# Side-chain edits in a minibinder against PhaE

The target is the poly(3-hydroxyalkanoate) polymerase subunit PhaE from Bacillaceae.

Target sequence: MNAQTENTKETKENSNSDKTELISQLEKQVSVAVWIQFIGQIMEAFYLSKIMLIDEEVRSDANERQILLGAWIQTMGQFLESIGTTKQVLTDEERLTLEAQEITNLGDWLQSLGLVLESNAGTQIILEEKKKELVPTEEFLP

Starting binder sequence: MSVIDKIVEVVAAILEIFDDDDITADEAYRRLQRTIEEVLADDDDDDDDQEYLEQIANTLKSVVVKLIAAANDLDDDD

Backbone model:
Amino acid sequence: MNAQTENTKETKENSNSDKTELISQLEKQVSVAVWIQFIGQIMEAFYLSKIMLIDEEVRSDANERQILLGAWIQTMGQFLESIGTTKQVLTDEERLTLEAQEITNLGDWLQSLGLVLESNAGTQIILEEKKKELVPTEEFLP
Amino acid sequence: MSVIDKIVEVVAAILEIFDDDDITADEAYRRLQRTIEEVLADDDDDDDDQEYLEQIANTLKSVVVKLIAAANDLDDDD
């Protein structure tokens, strides 16, 4: 008489618990993925820094310096996003979740700023290369 | 140490590995495993946080070790 109703309630409760646990595990995987992105980002910034130390021509170019600055700003932003996503995994309280989301969002803004700096410098480099193709350099030899 | 502090310690060890141009995948594994064992041995109160820390630290170790192994294979060791 009540077996179908009890089975429906138990199945619904188990299904909701299974979905909540699955979402929690997926959120942990998202956090792991964000940290993997940070590893790649810090490698980029780190090796660009090493190039800057070795190559005097790169070191003296204002556009190359701006690319490196943008890469480090982007790396700091990625670090904050990684921290924020981990804080979201570690807390269940709504107030603490919002604070973690604010950190994540700040990280996203810093990444955007870093990319703008890199893209601007990259655009300048491309425009200068195009000018060289349009104006033969031997024309200006004294 | 908080969970975040422990993750940052693992990341710091990864940075030292990337600074070592001659490191092998085996050396990277040993260094990262030692650091992971140290951060996991530090007193922890929450089983879920410990499991998360272990998952993320071991995943980062696996990724880094595989990247180094791939780079070594590109040098045509064989």

All structures and effects on binding described here are computed predictions, not laboratory measurements.

## A binder loop and helix 3

The first design carries Asp42Glu, at a binder loop residue with no steady target contact. The edit is predicted to leave binding about unchanged, and the starting design remains the parent. Glu42 also makes no steady contact, so a longer side chain with the same charge probably has nothing to act on.

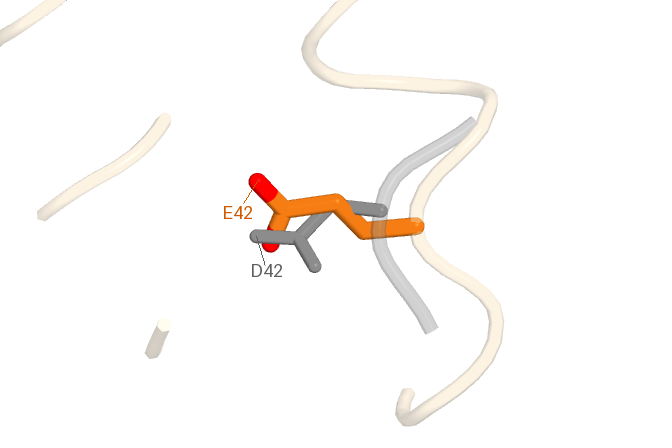
Asp42Glu, with the old side chain gray and the new one orange; target residues, blue in the close-ups, are too distant to appear here. These views use one predicted model apiece and draw its polar contacts as dashes; only those that persist from model to model count as bonds in the text.

Leu67Asn changes a helix 3 residue that only grazes target Met43. Predicted binding is greatly improved, and this design becomes the parent. Asn67 packs against Met43, and contacts shift elsewhere: binder Phe18 trades target Ile39 for Phe46, binder Gln55 replaces Ile56 against target Val32, and binder Thr59 reaches target Ile36. The gain may reflect this broader resettling more than the amide itself.

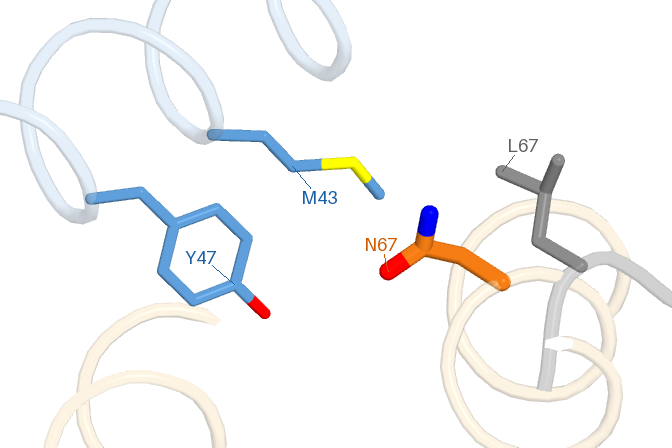
Leu67Asn beside target Met43 and Tyr47.

Tyr52Leu replaces a helix 3 tyrosine that lies against target Lys28, Ser31, Thr86, Val89 and Leu90 and hydrogen bonds to Ser31 and Thr86. In short, predicted binding is much worse. The binder can no longer be placed reliably on the target, plausibly because leucine offers neither the broad ring nor the hydroxyl that suit this partly polar site.

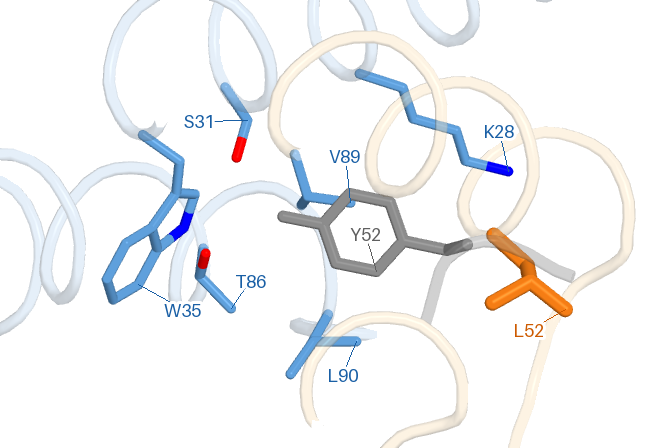
Tyr52Leu laid onto the parent's pose, among target Lys28, Ser31, Trp35, Thr86, Val89 and Leu90.

## The contact faces of helices 1 and 3

Leu15Trp enlarges a helix 1 residue that rests on target Ile42 and Phe46. With this edit, binding is expected to fall sharply relative to the parent. Trp15 keeps both partners and adds target Trp72, while binder Val63 gains target Ile39. These added contacts do not explain the loss, although the bulky indole may fit less comfortably than leucine.

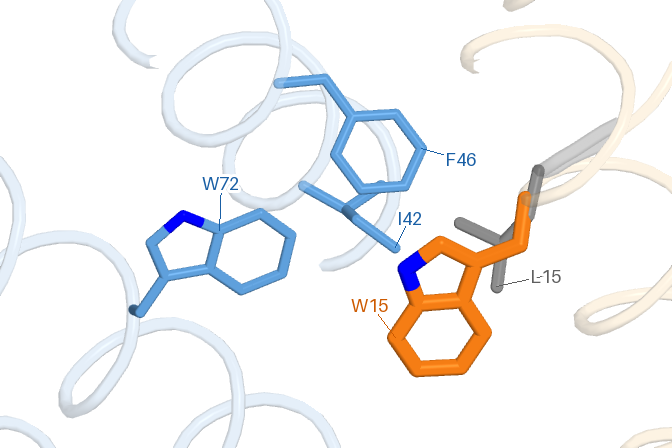
Leu15Trp with target Ile42, Phe46 and Trp72.

The next design is Val8Phe + Phe18Trp + Tyr52His + Ile56Val. In the parent, Val8 brushes target Phe79, Phe18 meets target Met43 and Phe46, Tyr52 bridges target Ser31 and Thr86, and Ile56 contacts target Trp35. The combination is predicted to weaken binding greatly, and it yields no dependable arrangement of the complex. Crowding on helix 1 and smaller side chains on helix 3 could both contribute.

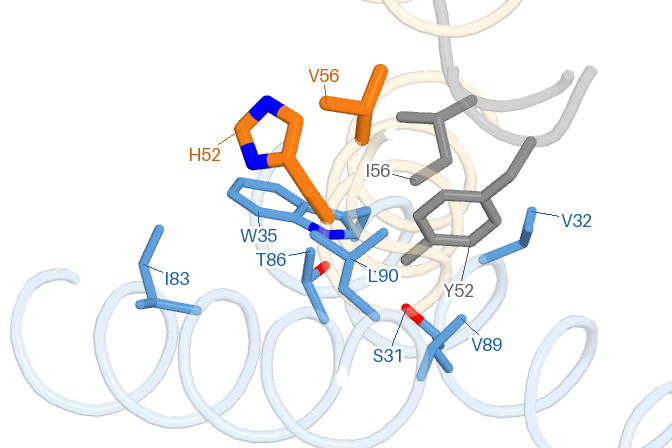
Tyr52His + Ile56Val laid onto the parent's pose, with target residues including Ser31, Trp35 and Thr86.

Val8Met + Asp21Gly + Asp49Ser + Tyr52Arg again alters binder Val8 and Tyr52, along with loop residue Asp21, which forms a salt bridge to target Lys50, and Asp49, which lightly touches target Leu90. Modelled binding is severely impaired, with no reliable placement of the binder. Glycine cannot keep the salt bridge, and flexible, charged arginine is a poor mimic of tyrosine, but the individual effects cannot be separated.

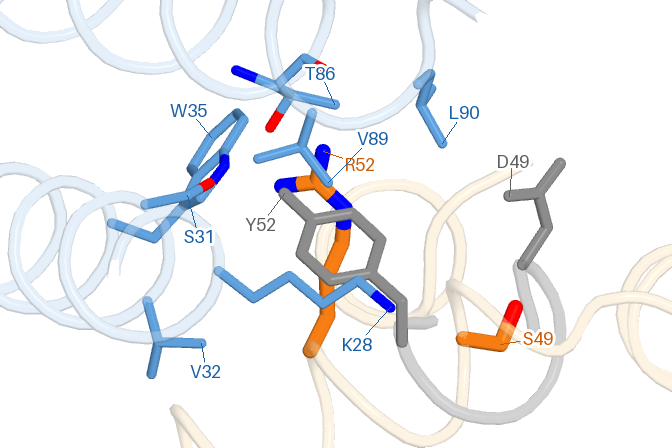
Asp49Ser + Tyr52Arg laid onto the parent's pose, with target residues including Lys28, Ser31, Thr86 and Leu90.

Asp19Tyr changes a helix 1 residue in marginal contact with target Phe46. In a word, the predicted effect is neutral, and the parent stays. Tyr19 packs more fully against Phe46, so extra aromatic contact at this spot apparently adds little.

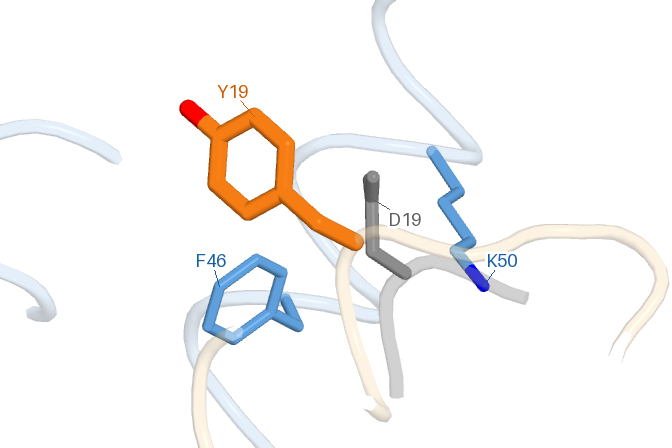
Asp19Tyr near target Phe46 and Lys50.

Val11Glu replaces a helix 1 valine that sits against target Trp35 and Phe38. Binding is expected to drop far below that of the parent. No trustworthy complex emerges, probably because burying a carboxylate against these aromatic rings strips it of water without supplying an opposite charge.

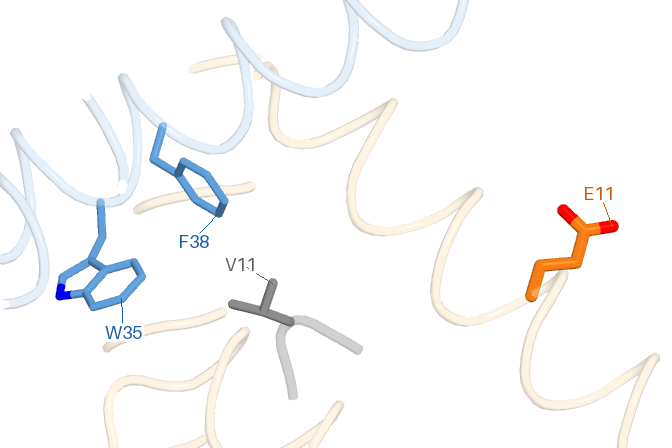
Val11Glu laid onto the parent's pose, beside target Trp35 and Phe38.

Ile4Trp alters a residue near the start of helix 1 that contacts target Thr86, Lys87 and Leu90. The edit is predicted to weaken binding substantially. The binder's position becomes uncertain, which suggests that a large, rigid indole does not fit the space isoleucine occupies.

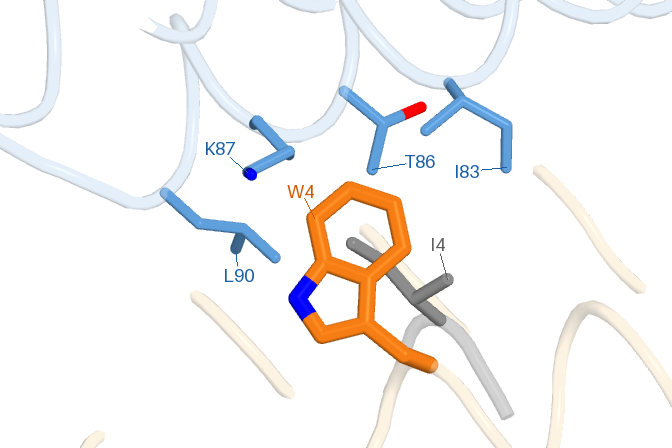
Ile4Trp with target Ile83, Thr86, Lys87 and Leu90.

Phe18Ile replaces the helix 1 ring that lies on target Met43 and Phe46. Predicted binding is improved, and this design becomes the parent. Ile18 retains both contacts and adds a backbone hydrogen bond to target Lys50. A compact hydrophobic side chain evidently suffices here, and it may let the end of the helix settle better in this particular sequence.

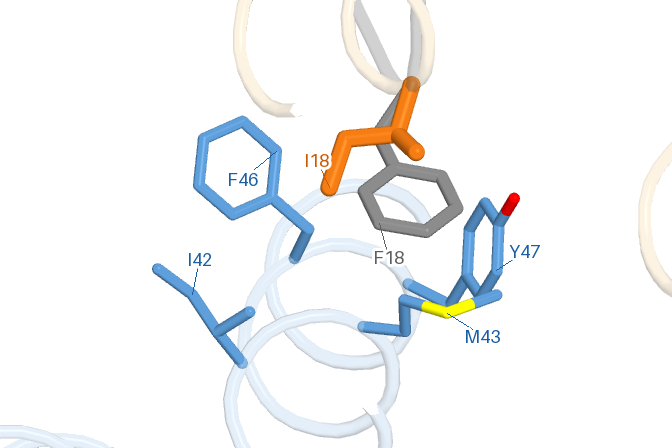
Phe18Ile among target Ile42, Met43, Phe46 and Tyr47.

## Outlying positions and the middle of helix 3

Glu38Asp shortens a helix 2 residue that has no lasting contact with the target. The prediction is best summed up as neutral, and the edit is not kept. Asp38 preserves the charge and likewise stays out of the interface, which probably accounts for the result.

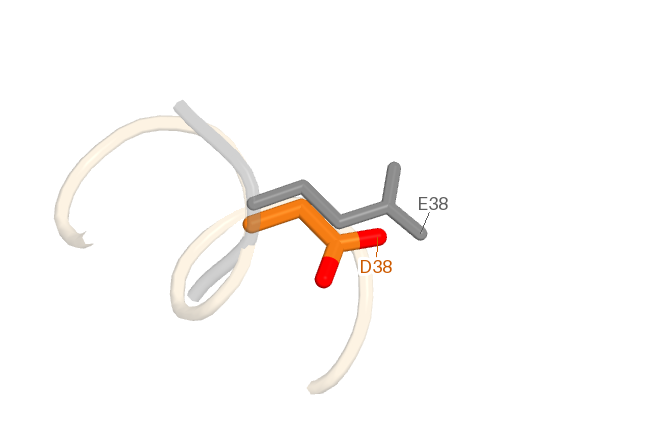
Glu38Asp, with no target residue near enough to be drawn.

In Glu27Gln + Asp45Leu + Leu53Ala + Leu60Ile, only binder Leu60 starts with steady contacts, against target Trp35, Ile36 and Ile39. With these edits, binding is expected to increase relative to the parent, and all four are carried forward. Ile60 keeps Trp35 and Ile39, while the other new residues remain out of contact. Packing is lost between binder Val11, Ile14 and Tyr52 and target Trp35, Ile39 and Ser31, respectively. The contacts do not explain the gain, and no single edit can be credited.

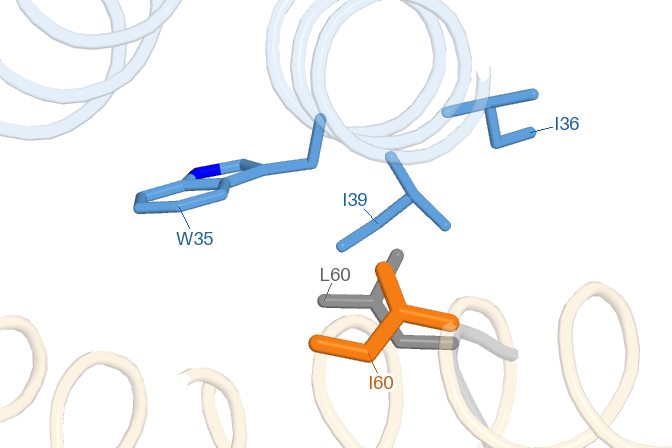
Leu60Ile beside target Trp35, Ile36 and Ile39.

## Along the target helix from Lys28 to Lys50

Ile18Phe + Gln55Glu + Ile60Leu + Asp73Ala changes Ile18, which contacts target Met43, Phe46 and Lys50; Gln55, on target Val32; Ile60, on target Trp35 and Ile39; and Asp73, which has no steady partner. The set is predicted to weaken binding. Phe18 adds target Ile42 and Tyr47, Glu55 hydrogen bonds to target Gln29, and Leu60 keeps the same partners. Despite further packing gains elsewhere, binder positions 18 and 19 lose their backbone bonds to target Lys50, and binder Val8 and Asp19 leave target Phe79 and Phe46, respectively. The decline cannot be assigned to one edit.

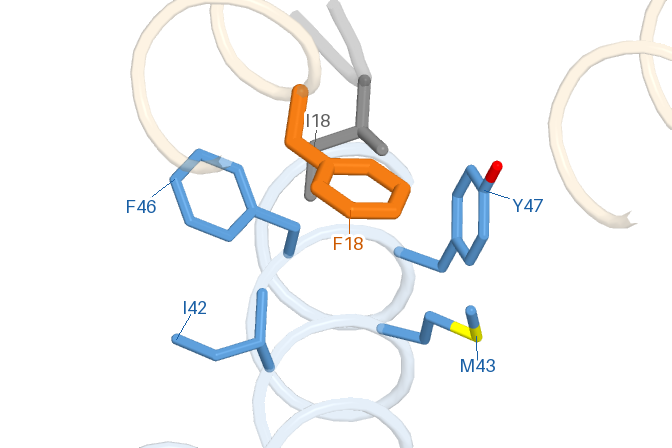
Ile18Phe with target Ile42, Met43, Phe46 and Tyr47.

Leu15Arg puts a charge where the binder's leucine meets target Ile42 and Phe46. Computed binding is impaired. Arg15 keeps only Phe46, binder Asp19 loses its backbone bond to target Lys50, and binder Ile60 parts from target Trp35. Together with the tryptophan result, this suggests that the greasy patch prefers a nonpolar side chain of moderate size.

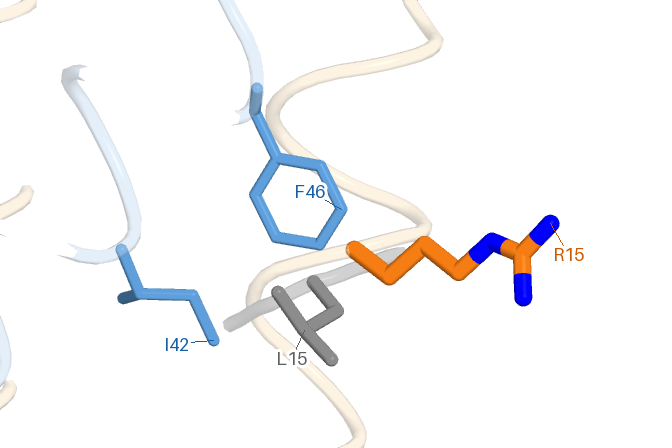
Leu15Arg beside target Ile42 and Phe46.

Ile18Phe + Asp26Glu + Tyr52Phe + Asn67Phe alters Ile18, on target Met43 and Phe46; Asp26, outside the interface; Tyr52, hydrogen bonded to target Ser31; and Asn67, on target Met43. Put briefly, the prediction is far worse. Phe52 keeps the ring packing but loses the hydrogen bond, Phe18 adds target Ile42, and Phe67 adds target Tyr47. Binder Asp19 again loses its bond to target Lys50. The missing hydroxyl and the return of a hydrophobic residue at position 67 are plausible causes, though neither is isolated.

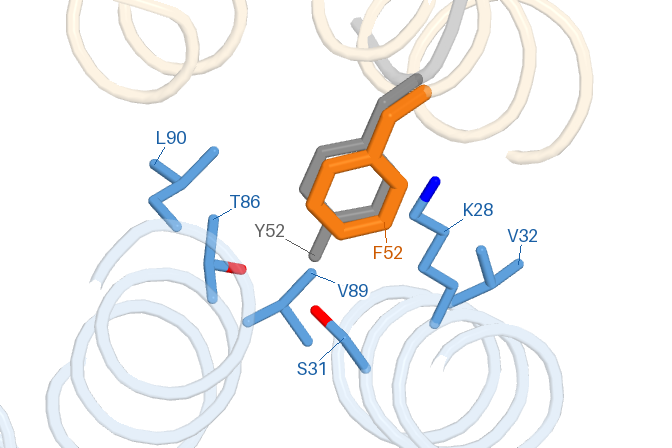
Tyr52Phe among target Lys28, Ser31, Val32, Thr86, Val89 and Leu90.

Ile60Val trims the helix 3 residue that touches target Trp35 and Ile39. Binding is expected to stay level with the parent, which is retained. Val60 holds both contacts, and binder Tyr52 regains packing with target Ser31 and a hydrogen bond to target Thr86. The smaller branched side chain appears sufficient.

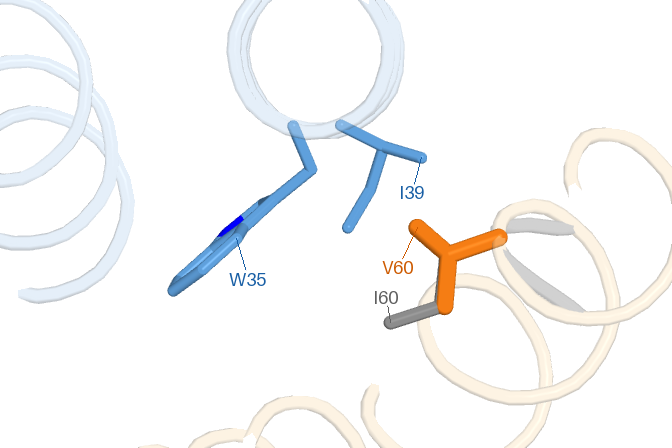
Ile60Val with target Trp35 and Ile39.

Val8Gly + Ile18Leu + Thr59Ala + Asp76Ala changes Val8, on target Phe79; Ile18, on target Met43 and Phe46; Thr59, on target Val32 and Ile36; and Asp76, which lacks steady contacts. The combination is predicted to leave binding essentially unchanged and is not adopted. Leu18 reproduces the isoleucine contacts, Gly8 loses Phe79, Ala59 keeps only Ile36, and binder Asp19 loses its bond to target Lys50. New hydrogen bonds from binder Tyr52 to target Thr86 and from binder Asn67 to target Tyr47 may offset these losses.

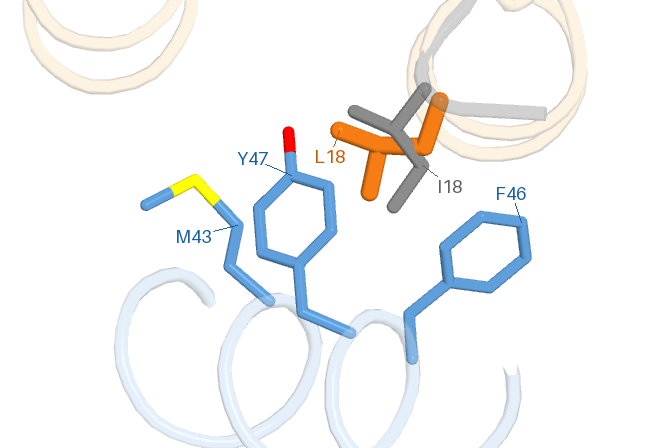
Ile18Leu beside target Met43, Phe46 and Tyr47.

Ile18Phe alone restores the ring where isoleucine touches target Met43 and Phe46 and makes a backbone bond to target Lys50. Predicted binding is preserved, and the parent stays. Phe18 adds target Ile42 and Tyr47, and binder Gln55 and Asn67 gain hydrogen bonds to target Gln29 and Tyr47, perhaps balancing the loss of the backbone bonds to Lys50. The earlier advantage of isoleucine thus seems to depend on the surrounding sequence, and Ile18Phe by itself does not explain the decline of the combinations that contain it.

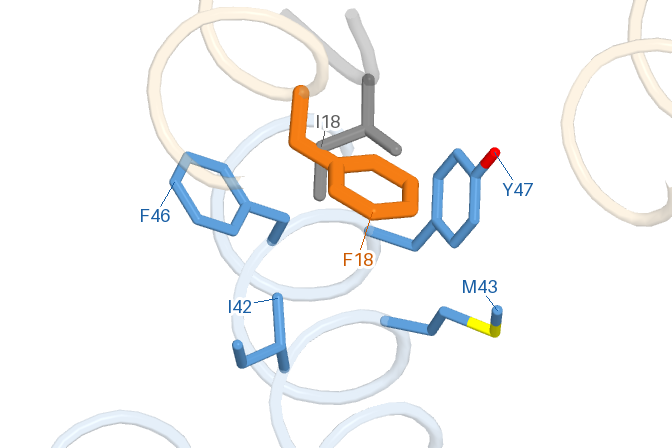
Ile18Phe among target Ile42, Met43, Phe46 and Tyr47.

## The whole interface

The best design carries Phe18Ile + Glu27Gln + Asp45Leu + Leu53Ala + Leu60Ile + Leu67Asn. It is predicted to bind far better than the starting design, and its interface is modelled with confidence.

Final binder sequence: MSVIDKIVEVVAAILEIIDDDDITADQAYRRLQRTIEEVLADDDLDDDDQEYAEQIANTIKSVVVKNIAAANDLDDDD

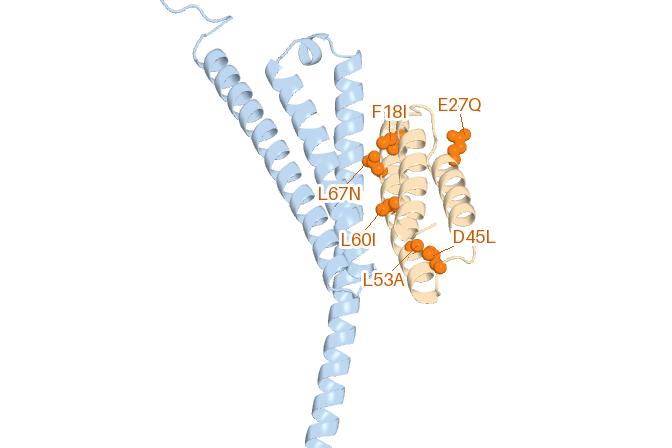
The final complex, with the target pale blue, the binder pale orange and side chains that differ from the start as orange spheres.

The predictions favor a binder that meets PhaE's largely hydrophobic helical surface with medium-sized nonpolar side chains. On helix 1, Ile4 lies against target Ile83, Thr86 and Lys87, Val11 against target Phe38, and Leu15 against target Ile42 and Phe46. On helix 3, Ile56, Ile60 and Val63 cover target Trp35 and Ile39. In the final sequence, position 18 accepts isoleucine, phenylalanine and probably leucine, and position 60 accepts isoleucine or valine.

Toward the ends of this surface, the predictions favor polar groups. Binder Tyr52 combines ring packing with a hydrogen bond to target Ser31, and every design that replaces it fares far worse, although only leucine is tested alone. Asparagine at binder position 67, beside target Met43, is strongly preferred to leucine. Binder Asp21 keeps a salt bridge to target Lys50, whose separate value is untested.

The changes to avoid, as modelled, are tryptophan at binder positions 4 and 15, glutamate at 11, arginine at 15 and removal of Tyr52. Conservative swaps outside the interface make little difference, and added contacts alone are no sign of stronger predicted binding.